Side-chain swaps in a nanobody against an Acinetobacter SinR family protein

The target is a SinR family protein from Acinetobacter, or possibly one domain of it: MTVYSVSYDLNKEGQNYKDVIAEIKKFNGYCKVMDSYWFVCSDTDATGVSERLRKHMDNNDNLLVMETSTNRQGWLNKDVWTWLKQHQASSV

The starting nanobody, numbered sequentially along its chain: DVQLVESGGGLVQAGGSLGLSCAASGTSIRYSDMGWYRQAPGKQREMVATSLSDGTTNYADSAKGRFTISRDNAKNTVYLQMNSLKPEDTAVYYCNYDYNNRRGNAFSYWGQGTQVTVSS

The predicted pose of the binder on its target:
Amino acid sequence: MTVYSVSYDLNKEGQNYKDVIAEIKKFNGYCKVMDSYWFVCSDTDATGVSERLRKHMDNNDNLLVMETSTNRQGWLNKDVWTWLKQHQASSV
Amino acid sequence: DVQLVESGGGLVQAGGSLGLSCAASGTSIRYSDMGWYRQAPGKQREMVATSLSDGTTNYADSAKGRFTISRDNAKNTVYLQMNSLKPEDTAVYYCNYDYNNRRGNAFSYWGQGTQVTVSS
Repeated sequence: MTVYSVSYDLNKEGQNYKDVIAEIKKFNGYCKVMDSYWFVCSDTDATGVSERLRKHMDNNDNLLVMETSTNRQGWLNKDVWTWLKQHQASSV
Repeated sequence: DVQLVESGGGLVQAGGSLGLSCAASGTSIRYSDMGWYRQAPGKQREMVATSLSDGTTNYADSAKGRFTISRDNAKNTVYLQMNSLKPEDTAVYYCNYDYNNRRGNAFSYWGQGTQVTVSS
């Protein structure tokens, strides 16, 4: 399993934030980082993660999926760091 | 580290019963949603039963009337009692920890799974 960061920007009020979030929660692990920034676990590549999420998005929306590395730093809730470190330690 | 350790799996005859346990460590289950999921070879993982932090329980149609989820917050453990087992119940059973507070935090953890095999 690989840990991916997922970041999105949904431009229309009619966009279904609930559907994007519901799809994120179907991954083999998830962790909310910020309102529109999540970690997910997947055994697919970044293309596979992106394709699942784009089903709920329009041409005007933004989506970025990037594989995470251990070279990261920030100011976040302790539970987010615990989650990230544990899931990266499984040799993704 | 957060760990979920399933136990109680094994081989059982059709019509029999098994009790599964999931012991959590490194976090409290008190304010989390807990669940049992299963995956048969070549199939997608599916929900079997959930125990929400507010006391609500939900069951897949295939489990209703046969399976019972329960939790013991003091022992930090969730259970799945499985009765009237069928060969179709053969799968690896996974414990899920799912925390969602409305103010920010949302994350999930999974156990390693325990094998349940129901022979005809």

All structures here are modeled, and the binding outcomes drawn from them are predictions, not measurements.

1. What do A106Y and S108L do in the nanobody's CDR3 loop? Computed binding holds about steady, so the starting design remains the incumbent, the best so far. Y106 keeps alanine's backbone hydrogen bond to target K32 and its packing against K32 and W38. L108 gives up serine's side-chain bond to the target Y30 backbone, but lies against G29 and Y30 and retains the main-chain bonds to Y30 and W83. Binder N105 gains target contacts while N100 loses its hydrogen bonds, so the changes may cancel.

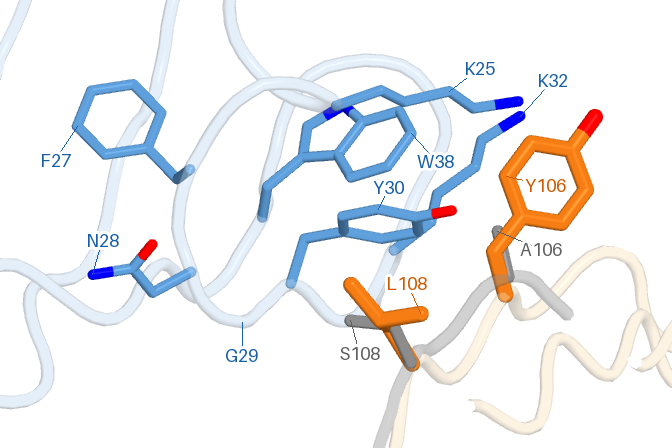
A106Y and S108L near target G29, Y30, K32 and W38, with old side chains gray, new ones orange and target residues blue. Dashes in these pictures mark polar contacts in a single prediction; the text counts only contacts that most of the models share.

2. How does Y109V, also in CDR3, fare? It is predicted to diminish binding greatly and is dropped. The tyrosine rests against W83, Q86 and H87 on a target helix, whereas the variant cannot be placed reliably. Valine is probably too short to cover that surface.

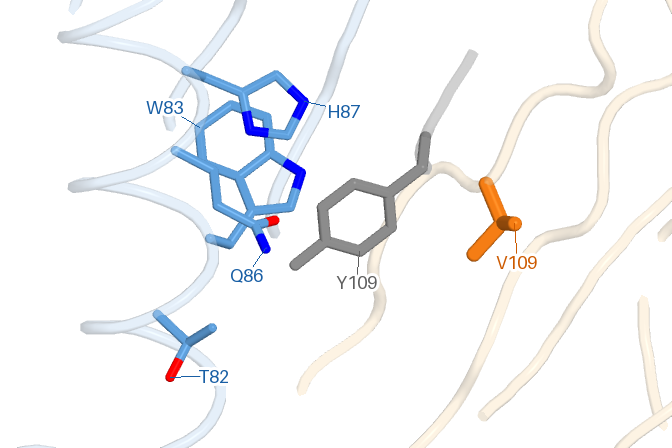
Y109V beside target T82, W83, Q86 and H87.

3. What happens with Y109S? Computed binding goes far down, leaving the incumbent in place. No dependable complex emerges. Serine offers a hydroxyl but no ring, which suggests that a hydroxyl close to the backbone cannot replace tyrosine's reach toward target W83 and H87.

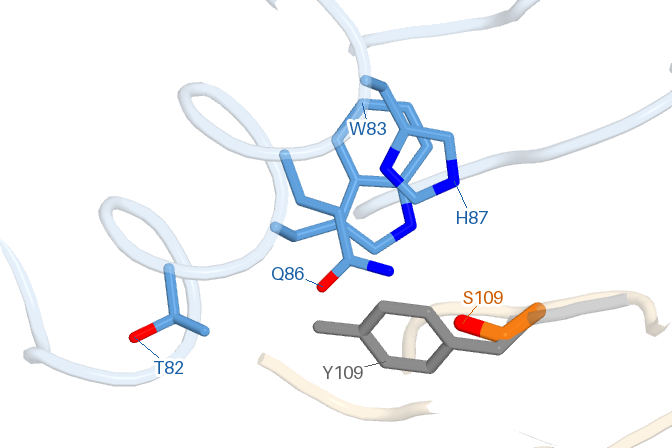
Y109S laid onto the incumbent's pose, with target W83, Q86 and H87.

4. What comes of pairing N100A with S108T in CDR3? Computed binding goes down steeply, and neither swap is kept. Alanine cannot make N100's hydrogen bonds to target K25 and Y30, and threonine adds a branch where S108 pairs with the target strand at Y30. The modeled arrangement is uncertain, and either swap could be responsible.

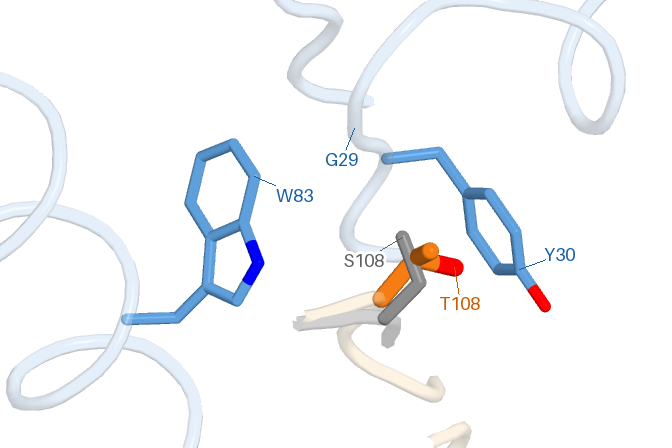
S108T overlaid on the incumbent's pose, near target G29, Y30 and W83.

5. How does Y109F compare with the incumbent? It is predicted to diminish binding, though less than valine or serine, and is set aside. Phenylalanine retains a ring that could meet target W83 and H87, yet the variant has no trustworthy placement. The hydroxyl seems to matter too, although tyrosine's packing contacts do not reveal why.

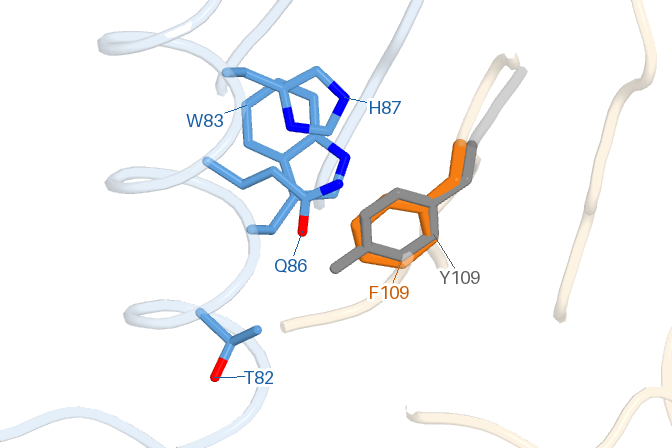
Y109F with target T82, W83, Q86 and H87.

6. What is the effect of D98N with S108R in CDR3? The pair is predicted to diminish binding severely and is discarded. D98 hydrogen-bonds to target Y30 and packs against it, as does S108, while the variant finds no convincing fit. Removing a negative charge and adding a positive one may be unfavorable near target K25 and K32.

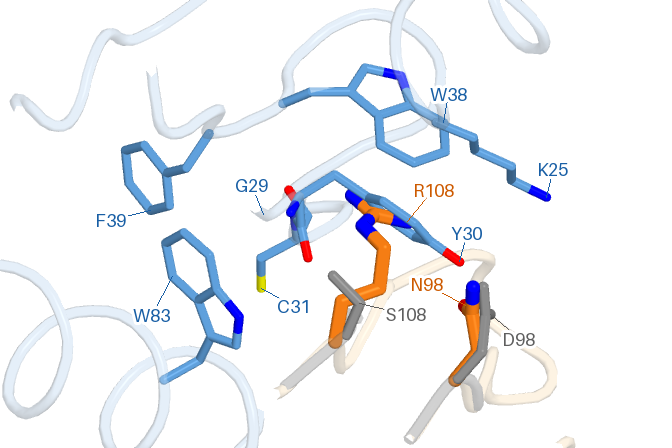
D98N and S108R placed on the incumbent's pose, around target K25, Y30 and W83.

7. What does G104R do in the middle of CDR3? Computed binding is essentially unchanged, so glycine stays. Both residues only graze target K32. The long arginine side chain probably extends into solvent, where it has little to gain or lose.

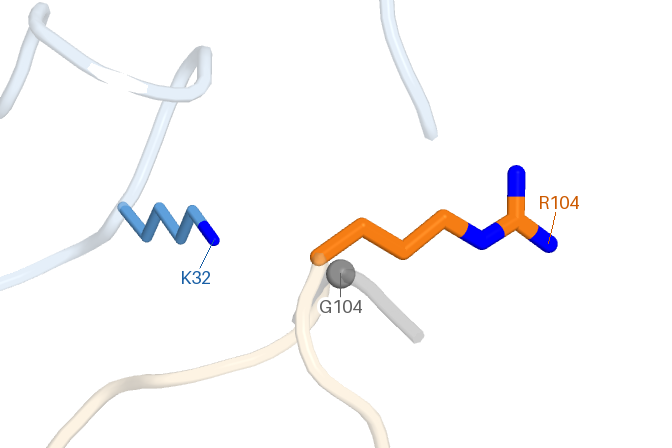
G104R and target K32.

8. What follows from A106I alone? Computed binding goes up, and this variant becomes the incumbent. Isoleucine preserves the backbone bond to target K32 and the packing on K32 and W38, and its larger nonpolar side chain also reaches Y30. Binder N105 now bonds to the backbone of target K32 and V33 and touches V80, while N100 loses its bonds to K25 and Y30. Those neighboring shifts also accompanied the neutral result of round 1, so isoleucine's own fit is the likelier source of the gain.

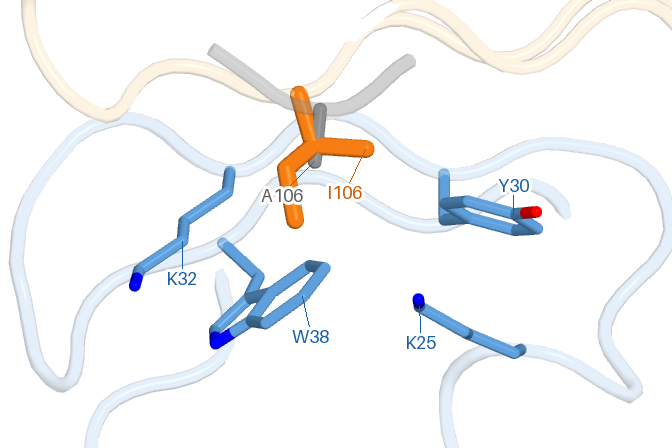
A106I among target K25, Y30, K32 and W38.

9. How does Y109G behave in this background? A large drop in computed binding rules it out. Glycine leaves no side chain to lie against target W83, Q86 and H87, and the model settles on no clear arrangement. The added backbone flexibility may compound the loss.

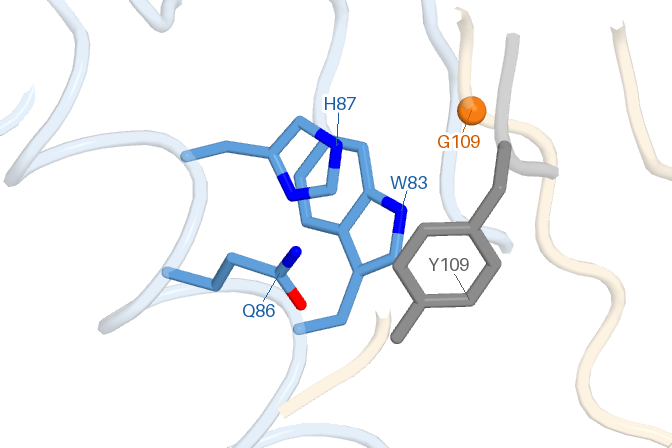
Y109G next to target W83, Q86 and H87.

10. What do the CDR3 swaps R103Y and S108G do together? They are predicted to boost binding, and both join A106I in the incumbent. Y103, like the arginine, only brushes target N77. G108 sheds serine's side-chain contacts with target Y30 but keeps the backbone bonds to Y30 and W83. Elsewhere, binder N96 bonds to target Y30, D98 forms a salt bridge with target K25, and framework W110 bonds to the target F27 backbone. Glycine may let the loop settle closer, but the credit cannot be divided between the swaps.

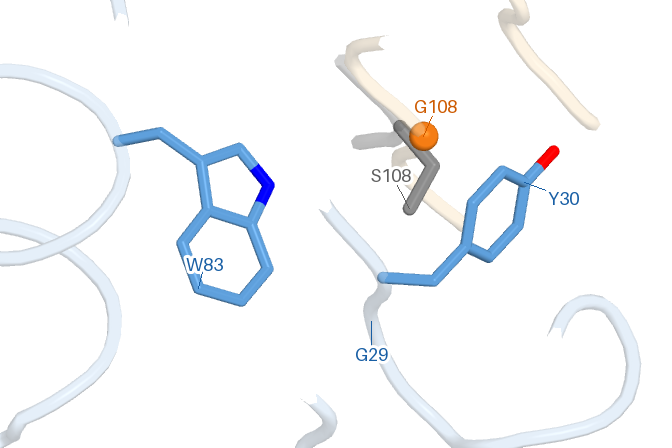
S108G beside target G29, Y30 and W83.

11. What results from D98N with I106Y? Computed binding goes sharply down, and the incumbent stands. N98 still bonds to and packs against target Y30, but without a charge it loses the K25 salt bridge. Y106 retains isoleucine's contacts and also meets K25. The lost charge pair is a plausible cause, though giving up isoleucine may contribute as well.

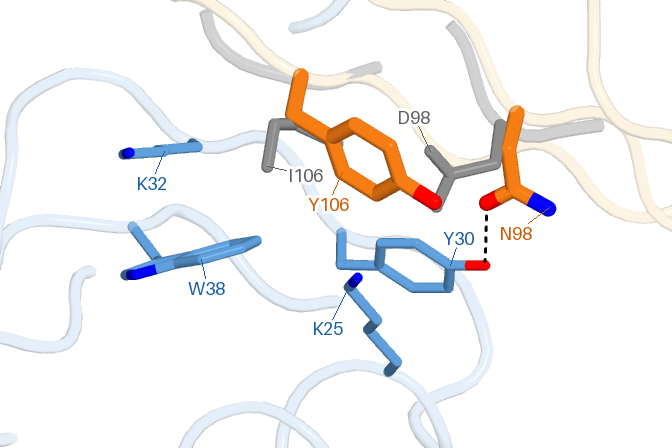
D98N and I106Y with target K25, Y30, K32 and W38.

12. What about Y103L? This swap is predicted to diminish binding greatly, so tyrosine is retained. The faint contact with target N77 disappears. Farther away, binder D1 and V2 lose touch with target Q86, and D98 stops packing on target Y30. So light a local contact hardly explains the size of the effect, and Y103 may instead help position the loop.

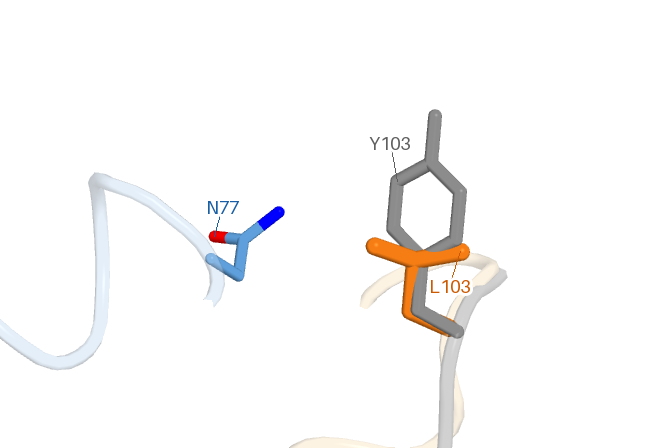
Y103L and target N77.

13. How do N101S and G104A, both in CDR3, perform? Computed binding goes down, and the pair is not adopted. The shorter S101 loses asparagine's glancing contact with target N77, while A104 skims target K32 as glycine did. These small differences leave the result largely unexplained. The tolerance of arginine at 104 in round 7 points only tentatively toward N101S.

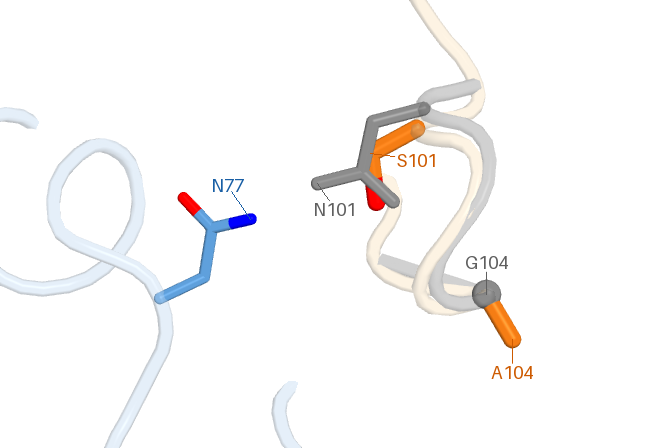
N101S and G104A, with target N77.

14. What do N105Y and I106Q bring to CDR3? They are predicted to diminish binding by a wide margin and are dropped. Y105 packs on target N77 and V80 but lacks asparagine's hydrogen bonds to the K32 and V33 backbone. The polar Q106 keeps its contacts with target K32 and W38 but no longer packs on Y30. Both losses loosen the modeled hold on the strand, and either could account for the result.

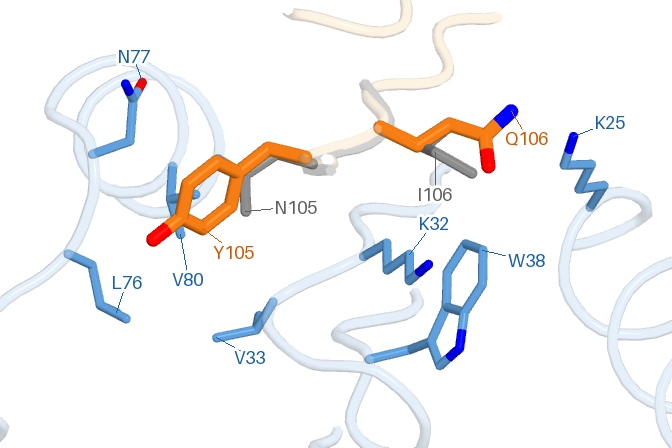
N105Y and I106Q near target K32, V33, W38, N77 and V80.

15. What is the outcome of G108F with Y109D? Computed binding goes far down, so the incumbent is unchanged. The variant has no reliable docked position. Phenylalanine adds bulk where G108 makes backbone bonds to target Y30 and W83, and aspartate puts a charge where the Y109 ring meets W83 and H87. Earlier single swaps suggest that losing Y109 could be enough.

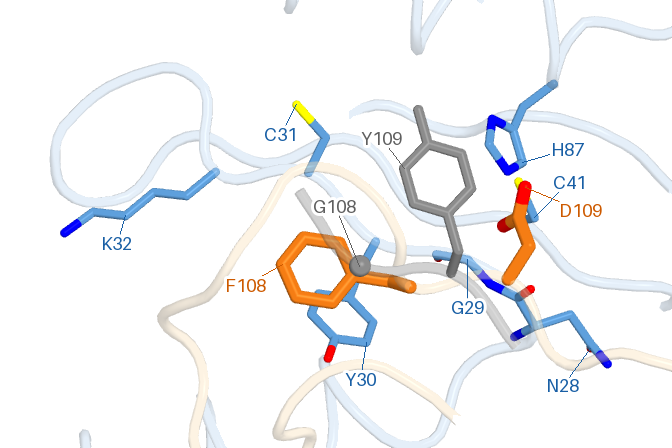
G108F and Y109D laid onto the incumbent's pose, with target G29, Y30, C31 and H87.

16. How does N101M fare? It is predicted to diminish binding heavily and is left behind. Methionine packs against target D79, whereas asparagine only grazes N77. The added contact sets a nonpolar side chain against a carboxylate, which may cost D79 some of its hydration without supplying a polar partner.

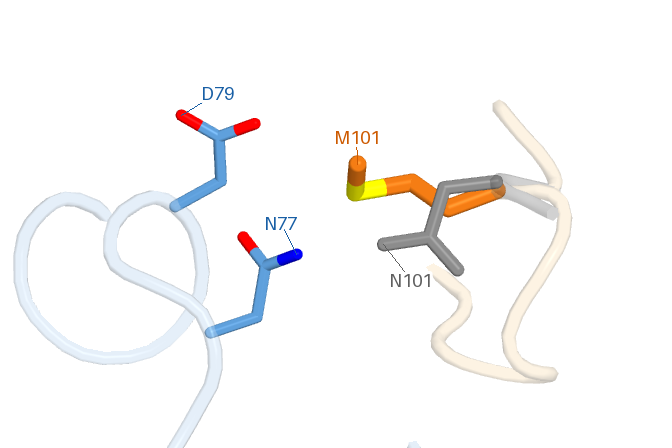
N101M near target N77 and D79.

17. What happens when D98Y accompanies Y109W? Computed binding goes down, and neither swap carries forward. Y98 makes only marginal contact with target K25 and Y30, forfeiting aspartate's salt bridge and hydrogen bond. W109 keeps target H87 but leaves W83 for N28, G29 and C41. Binder N96 loses its bond to target Y30, and the nanobody's N-terminal contacts rearrange. The larger rings seem to shift the fit, and the new contacts apparently fail to compensate.

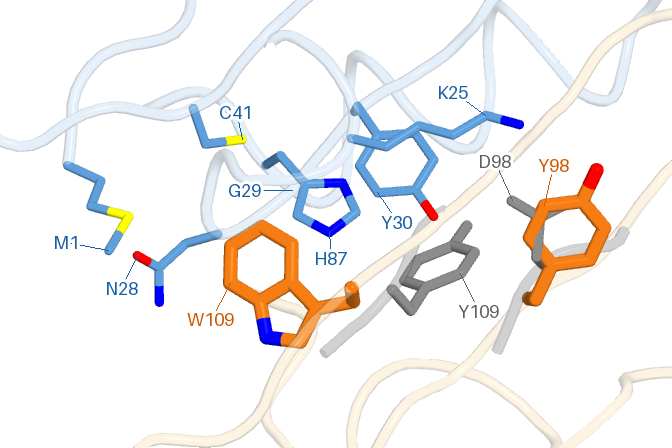
D98Y and Y109W among target K25, N28, G29, Y30, C41 and H87.

18. What does F107V do in CDR3? Computed binding goes up, making this variant the incumbent. Valine still packs on target D79 and W83 but gives up phenylalanine's contacts with C31 and V80, and binder I106 loses target W38. In exchange, binder N101 hydrogen-bonds to target N77 and D79, and Y103 packs against N77. The smaller side chain probably lets the loop draw closer to that part of the target.

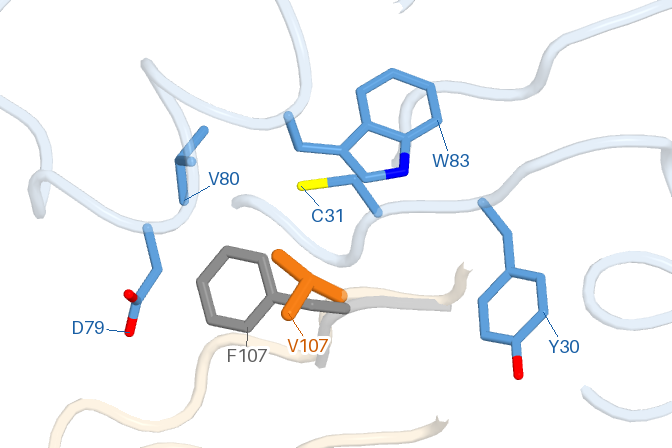
F107V surrounded by target Y30, C31, D79, V80 and W83.

19. What comes of D98F with V107Y? The pair is predicted to diminish binding drastically, and the incumbent remains. The variant's position on the target is unresolved. Phenylalanine cannot reproduce D98's salt bridge to target K25 or its hydrogen bond to Y30, and tyrosine returns a large ring to the space beside D79 and W83. Either change may be at fault.

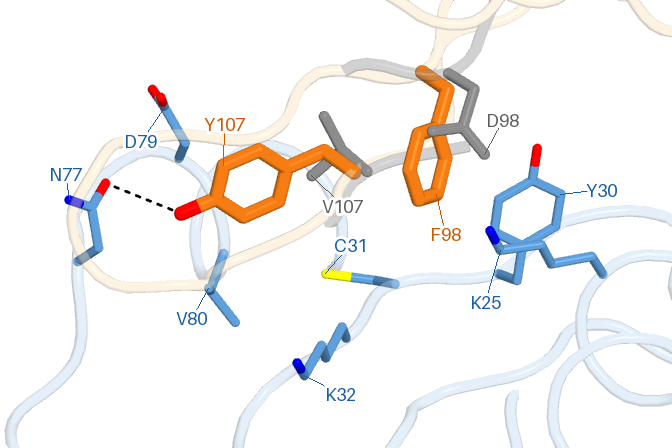
D98F and V107Y with target K25, Y30, C31, D79 and V80.

The best design overall comes from round 18 and carries R103Y, A106I, F107V and S108G. Its interface is modeled with confidence, and its computed binding is far above that of the starting nanobody.

Its sequence is: DVQLVESGGGLVQAGGSLGLSCAASGTSIRYSDMGWYRQAPGKQREMVATSLSDGTTNYADSAKGRFTISRDNAKNTVYLQMNSLKPEDTAVYYCNYDYNNRYGNIVGYWGQGTQVTVSS

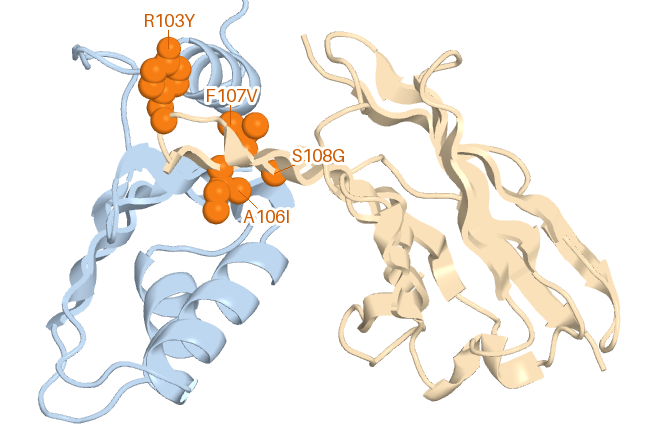
The final complex, with the target pale blue, the binder pale orange and side chains that differ from the start as orange spheres.

The predictions favor a CDR3 that pairs with the target strand around Y30 and K32 while covering the helix that bears D79, W83 and H87. Binder positions 106 and 108 supply the backbone pairing. Isoleucine at 106 adds nonpolar packing on target Y30 and K32. Glycine suits 108, although it is tested only alongside R103Y, and leucine is tolerated there in another pair. Against the helix, the models prefer a compact valine to phenylalanine at binder 107, and tyrosine to everything else tried at 109.

Around this core, the predictions favor specific polar partners: binder D98 for target K25 and Y30, N105 for the target K32 and V33 backbone, and N101 for target N77 and D79. The evidence for D98 and N105 comes from paired swaps and is therefore less direct. Binder Y103 is worth keeping beside target N77, while position 104 accepts arginine without benefit.

The models argue against replacing Y109, removing the negative charge at 98, or using methionine at 101 or leucine at 103. They also give little reason to add bulk simply to touch more of the target, since a smaller side chain can improve computed binding, apparently by letting its neighbors reach their partners.